# Tuning a minibinder against a Chitinophaga excisionase family protein

The target is an excisionase family DNA binding protein from Chitinophaga.

Target sequence: MQEQLRIIQEQVNTLSNKVDLLLQQTAKTEIPAGLLSVQQAAAYLHLSVSHVYYLLATGKIKNLQRQKYSRILFSVQDLQAYLFQQNTRCKDEK

Starting binder sequence: SKRERARELIEAFLYYEEDSHYYAYKFIHFLRENTSDEELRRMIDEFREYADEAAENGGSKREIVRRMRRVQEAFYRLIN

Predicted complex (target, then binder):
Amino acid sequence: MQEQLRIIQEQVNTLSNKVDLLLQQTAKTEIPAGLLSVQQAAAYLHLSVSHVYYLLATGKIKNLQRQKYSRILFSVQDLQAYLFQQNTRCKDEK
Amino acid sequence: SKRERARELIEAFLYYEEDSHYYAYKFIHFLRENTSDEELRRMIDEFREYADEAAENGGSKREIVRRMRRVQEAFYRLIN
């Protein structure tokens, strides 16, 4: 009887840990409509993921900055603004 | 201070799981803008190459931190 209780408690602990992981994973993968992750932004711009991180870190592309340490998300408008800036720079050089 | 900022960027890198690579690039950019030492800049550029591969193909977070701390220590020896 005591050994059965121990086994059941271990199973409950295992299930509880799995539920916590699934909740974290679900919250982590929810992206609001009209917003893009870094990986999706890289695909949109036809750039590598590392290149997008570099552009963001050097201030050449903007993200939705909501809070310190918040997830990095982009709007299509911010990505289009980056692309337009690249075109305008080429024309301005004339 | 510059010492505090370099430490904060490593700590931010450790805090995040998915977007941690952003803080590796912030660290690279910050150090490169705050040093003119050629040897340190070469060390930063070598780390940048590793960070690029890690961001694309997956890499050990522990190895990235080890490399960040090595560059950090060299940076600390150059600033007072």

All structures and outcomes described here are computed predictions about the binding interface, not laboratory measurements.

## The binder loop and the third helix

Step 1 is E18Y. Glu18, in the loop after the binder's first helix, forms a salt bridge with target Arg71. The swap is predicted to strengthen binding greatly and becomes the running best. Tyr18 gives up the salt bridge but still lies against Arg71, and other contacts appear: binder Ala12 and Tyr23 meet target Tyr69, and binder Tyr16 meets target Ser70. An aromatic ring offers arginine a broad face, which may seat this whole region better than an exposed charge pair does.

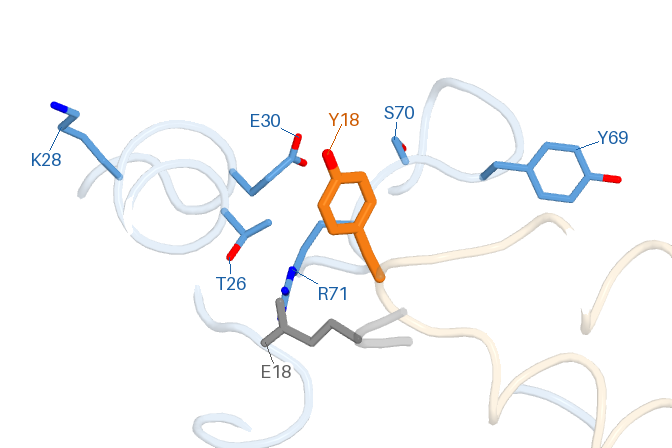
E18Y near target Tyr69, Ser70 and Arg71, with the old side chain gray, the new one orange and target residues blue. Only one of the repeated predictions is pictured each time, with dashes for its possible hydrogen bonds; some don't hold up in repeat predictions, and the text doesn't count them.

Step 2 combines Y16W + Y18H + H21D. Binder Tyr16 hydrogen-bonds to target Gln65 and the Ser70 backbone while resting on Tyr69 and Ser70. Binder Tyr18 covers target Arg71, and binder His21 touches target Tyr53. Predicted affinity is far lower. Trp16 loses the hydrogen bonds, His18 only grazes Arg71, and Asp21 stays against Tyr53. Binder Glu56 also loosens against target Val49 and Ser50. The weakened loop contacts are a plausible cause, but no single swap can be blamed.

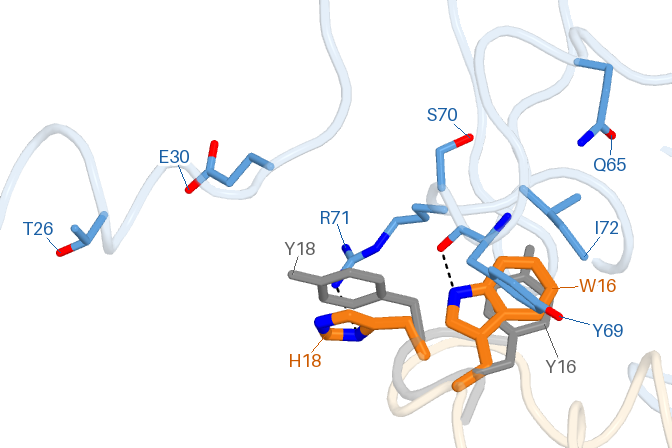
Y16W and Y18H beside target Gln65, Tyr69, Ser70 and Arg71.

Step 3, D52A, trims an aspartate on the binder's third helix that rests against target Ser50. The variant underperforms the running best in silico by a wide margin, and its position on the target becomes uncertain. One modest contact does not explain so large an effect. Perhaps the negative charge suits the start of the target helix, where Ser50 lies.

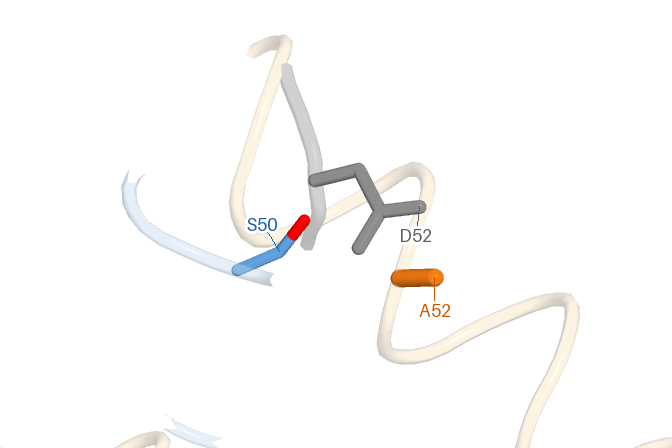
D52A next to target Ser50.

Step 4 makes E56T, one turn further along. Binder Glu56 lies across target Ser48, Val49 and Ser50, hydrogen-bonding to both serines and to the backbone of Val49 and Ser50. The result is a much poorer predicted binder. Thr56 merely brushes Ser50. The first turn of a helix exposes backbone NH groups that welcome a carboxylate, and a short, neutral threonine probably cannot serve them as well.

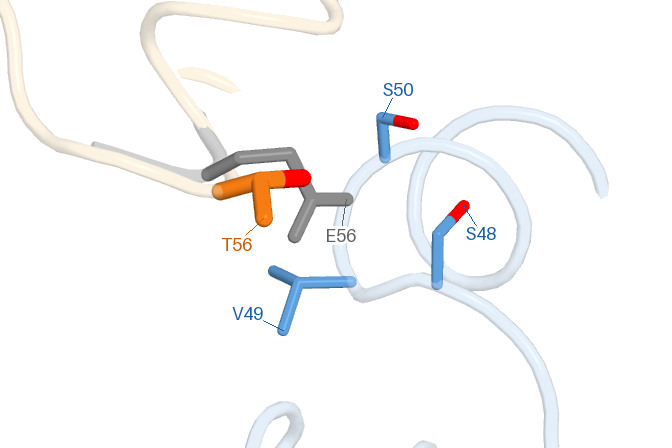
E56T facing target Ser48, Val49 and Ser50.

## Around the target's tyrosines

In step 5, Y15W enlarges a ring on the binder's first helix that leans on target Tyr69. Predicted affinity is essentially unchanged, and Tyr15 stays in the running best. Trp15 makes the same contact, suggesting that there is room for a larger ring but little more for it to reach.

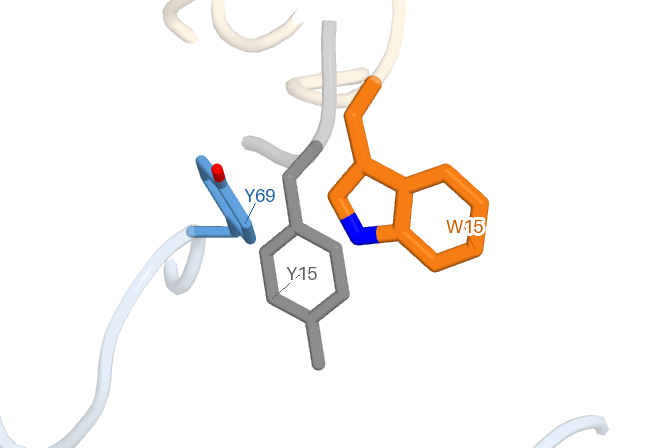
Y15W alongside target Tyr69.

Step 6 joins Y23W + Y25W + R48Q. On the binder's second helix, Tyr23 touches target Tyr69, and Tyr25 spans target Ser50, Tyr53 and Tyr54. Binder Arg48, on the third helix, also meets Tyr54. The set is predicted to weaken binding severely. No reliable complex emerges, so the new contacts are unknown. The tryptophans may crowd the interface, or glutamine may cover Tyr54 less well than arginine.

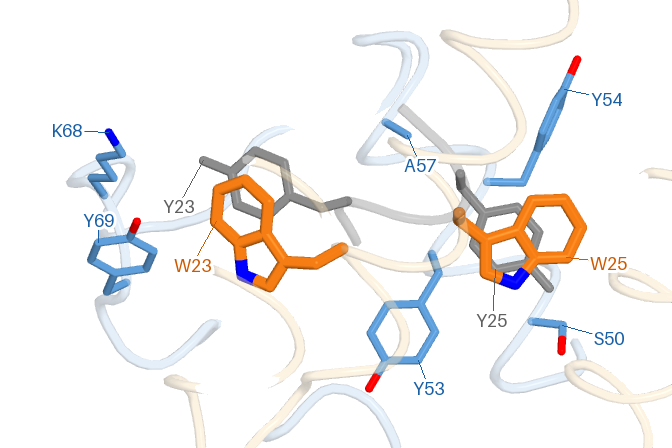
Y25W and Y23W among target Ser50, Tyr53, Tyr54 and Tyr69.

Step 7 is A55E, at a small side chain on the binder's third helix that touches target Ser50. Predicted affinity falls far below that of the running best. Glu55 actually reaches more of the target, meeting Val49, Ser50 and Tyr53. Elsewhere, however, binder Ala12 and Tyr23 leave target Tyr69, and binder Tyr16 loses its bond to the target's Ser70 backbone. Extra bulk here may nudge the binder enough to loosen the other side of the interface.

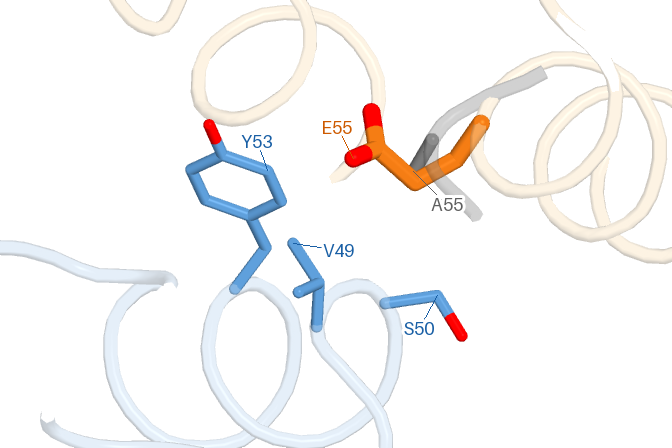
A55E near target Val49, Ser50 and Tyr53.

Step 8 brings A12E + Y22W + R48L. Binder Ala12 touches target Tyr69, and binder Arg48 touches target Tyr54. Binder Tyr22 nestles among target Tyr53, Leu56, Ala57 and Ile72. This variant is a far poorer predicted binder, with no dependable placement on the target. Tryptophan could overfill the hydrophobic patch that holds Tyr22, although the other two swaps could equally be responsible.

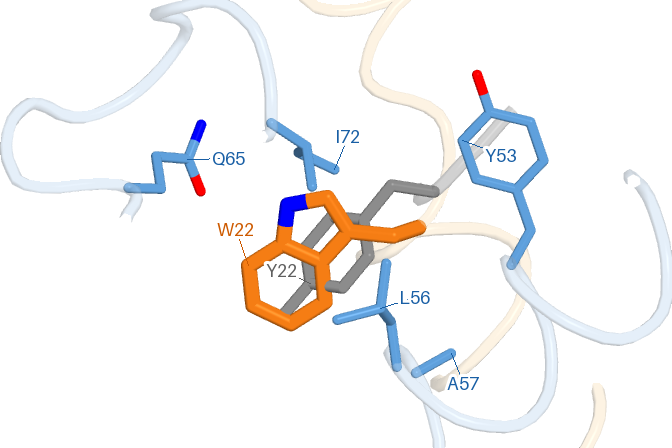
Y22W, laid onto the earlier design's pose, with target Tyr53, Leu56, Ala57 and Ile72.

Step 9 applies D19E + Y23D + K26Q. Asp19, in the binder loop, sits against target Tyr53 and Ile72 and hydrogen-bonds to Tyr53 and the Ile72 backbone. Binder Tyr23 meets target Tyr69, and binder Lys26 meets target Ala57. In silico the combination underperforms badly, and the binding geometry is left unresolved. Glutamate's extra carbon might misplace the carboxylate at position 19, but the simultaneous loss of a ring and a positive charge clouds that inference.

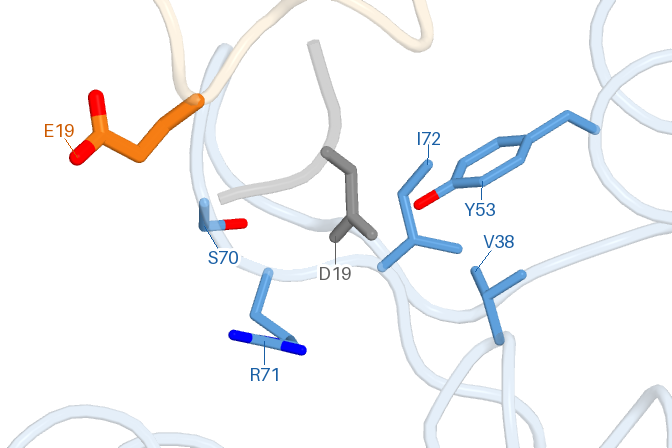
D19E, superimposed on the earlier design's pose, near target Tyr53, Arg71 and Ile72.

Step 10 consists of Y15L + R48Q + A55L, at binder residues that touch target Tyr69, Tyr54 and Ser50, respectively. Binding is predicted to weaken sharply. Leu15 keeps no consistent contact, and Gln48 hardly reaches Tyr54. Leu55 spreads over target Val49, Ser50 and Tyr53, while binder Tyr16 parts from target Ser70 and binder Asp52 from Ser50. The resemblance to step 7 suggests that size at position 55 matters, although this step does not isolate it.

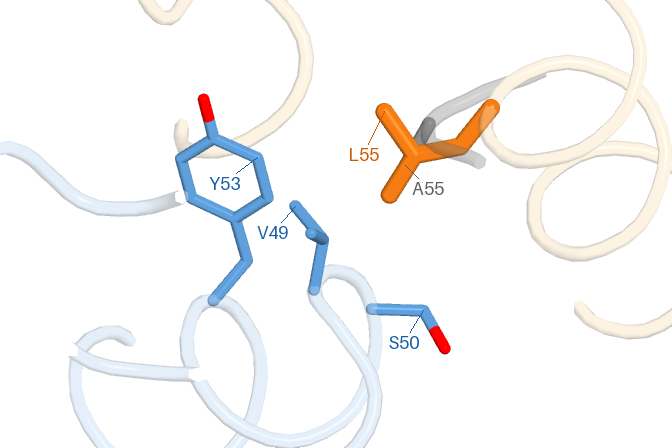
A55L beside target Val49, Ser50 and Tyr53.

Step 11, Y18Q, replaces the binder ring lying against target Arg71 with a neutral amide. Predicted affinity is lower. Gln18 makes only glancing contact with target Tyr53 and Arg71. Since tyrosine outperforms both glutamate and glutamine in silico, its advantage probably comes from the ring's surface and not just from removing a charge.

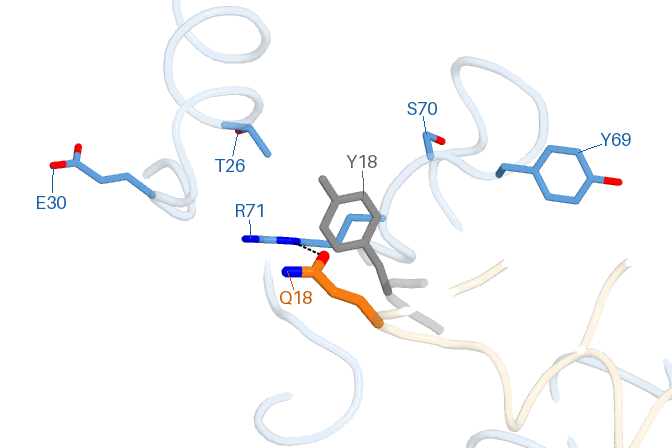
Y18Q by target Tyr69, Ser70 and Arg71.

## The Tyr69 loop and the Ser50 helix of the target

Step 12 groups Y15L + Y25K + E56K. Binder Tyr15 rests on target Tyr69, binder Tyr25 covers target Ser50, Tyr53 and Tyr54, and binder Glu56 caps the target helix at Val49 and Ser50. The variant is a much poorer predicted binder and has no trustworthy docked arrangement. Lysine cannot accept hydrogen bonds from the helix's backbone as a carboxylate can, though removing two aromatic rings may also contribute.

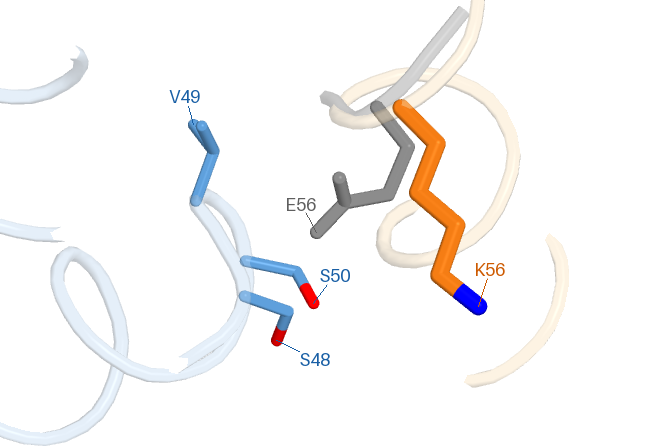
E56K, overlaid on the earlier design's pose, opposite target Ser48, Val49 and Ser50.

Step 13 introduces A12K + Y16M + Y23A. All three binder residues touch target Tyr69, and Tyr16 also bonds to target Gln65 and the Ser70 backbone. The variant underperforms the running best in silico, and the binder shifts. Lys12 skims Tyr69, Met16 touches it but loses the hydrogen bonds, and Ala23 has no lasting contact. Binder Glu17 now meets Tyr69 and binder Ala55 meets target Tyr53, but binder Asp19 loses its bond to the target's Ile72 backbone. The original group seems to help hold the binder in register.

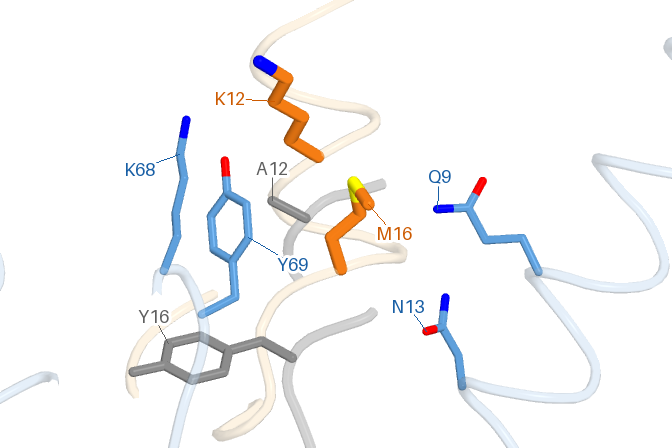
Y16M and A12K near target Lys68 and Tyr69, with the old binder laid onto the new pose.

Step 14 is A12S + Y15R + E56D. Binder Ala12 and Tyr15 both touch target Tyr69, while binder Glu56 bonds to the target's Ser48 to Ser50 stretch. Predicted affinity is higher, and all three swaps enter the running best. Ser12 adds a hydrogen bond to Tyr69, and Arg15 keeps contact with that ring. Asp56 lets go of Ser48 but still bonds to Ser50 and to the backbone of Val49 and Ser50. The new bond or a shorter, less flexible helix cap could explain the gain, but their contributions cannot be separated.

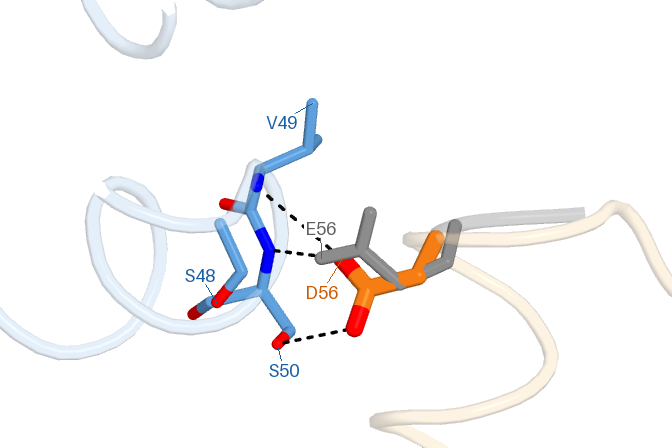
E56D at target Ser48, Val49 and Ser50.

Step 15, D56S, puts a hydroxyl in place of the binder carboxylate that bonds to target Val49 and Ser50. The swap is predicted to weaken binding greatly. Ser56 holds no stable contact. Binder Ala55 picks up target Tyr53, but binder Ser12 separates from target Tyr69, and binder Tyr16 loses its bond to the target's Ser70 backbone. Together with the threonine result, this suggests that a hydroxyl cannot replace the acid, which may steady even distant contacts.

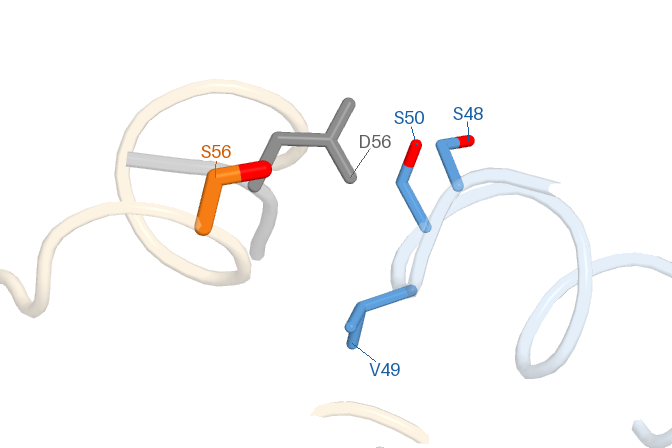
D56S across from target Ser48, Val49 and Ser50.

Step 16 combines D19I + Y22K + R48M. Binder Asp19 bonds to target Tyr53 and the Ile72 backbone, binder Tyr22 fills the patch around target Leu56, Ala57 and Ile72, and binder Arg48 meets target Tyr54. Predicted affinity is far lower, and no convincing complex forms. Isoleucine's side chain cannot hydrogen-bond, and lysine would bring charge into a nonpolar site. Either mismatch could matter, as could the loss of arginine.

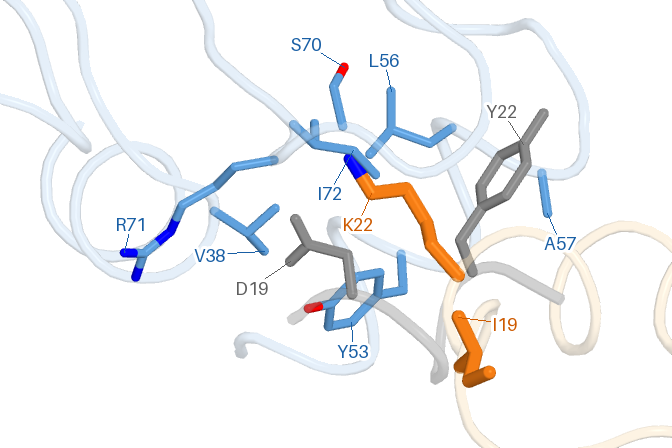
Y22K and D19I, placed on the earlier design's pose, among target Tyr53, Leu56, Ala57 and Ile72.

## What the target wants from a binder

The best design overall comes from step 14 and carries A12S + Y15R + E18Y + E56D. It is a far better predicted binder than the starting design, and its interface is modelled with confidence.

Final binder sequence: SKRERARELIESFLRYEYDSHYYAYKFIHFLRENTSDEELRRMIDEFREYADEAADNGGSKREIVRRMRRVQEAFYRLIN

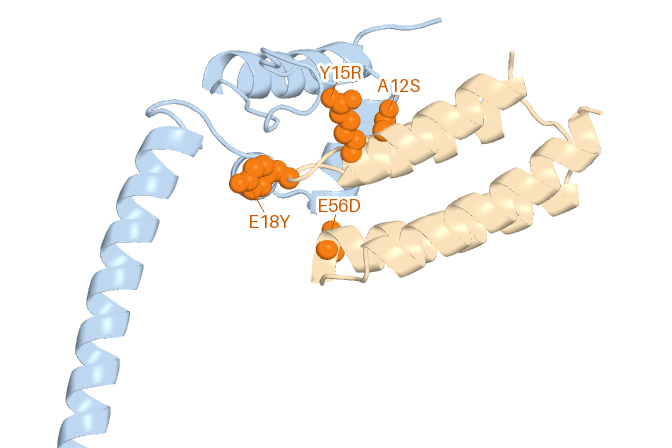
The whole final complex, with the target pale blue, the binder pale orange and side chains that differ from the start shown as orange spheres.

Single swaps give the firmest guidance. The predictions favor tyrosine at binder position 18, against target Arg71, and a carboxylate at binder position 56, capping the target helix at Val49 and Ser50. Beside that cap, they favor keeping binder Asp52 and a small Ala55. Binder position 15 is more permissive, accommodating tyrosine, tryptophan or, with accompanying swaps, arginine against target Tyr69.

Combined swaps give more tentative support to the rest. The favored design uses binder Ser12, Tyr16 and Tyr23 around target Tyr69, with Tyr16 and Asp19 hydrogen-bonding to the target loop's backbone. Binder Tyr22 occupies the hydrophobic patch, while binder Tyr25 and Arg48 cover target Tyr54.

The predictions argue against removing the acids at binder positions 52 and 56, enlarging position 55, or trading the ring at position 18 for a flexible polar chain. They also counsel caution in replacing several interface residues at once, since a local gain in contact can come with losses across the interface.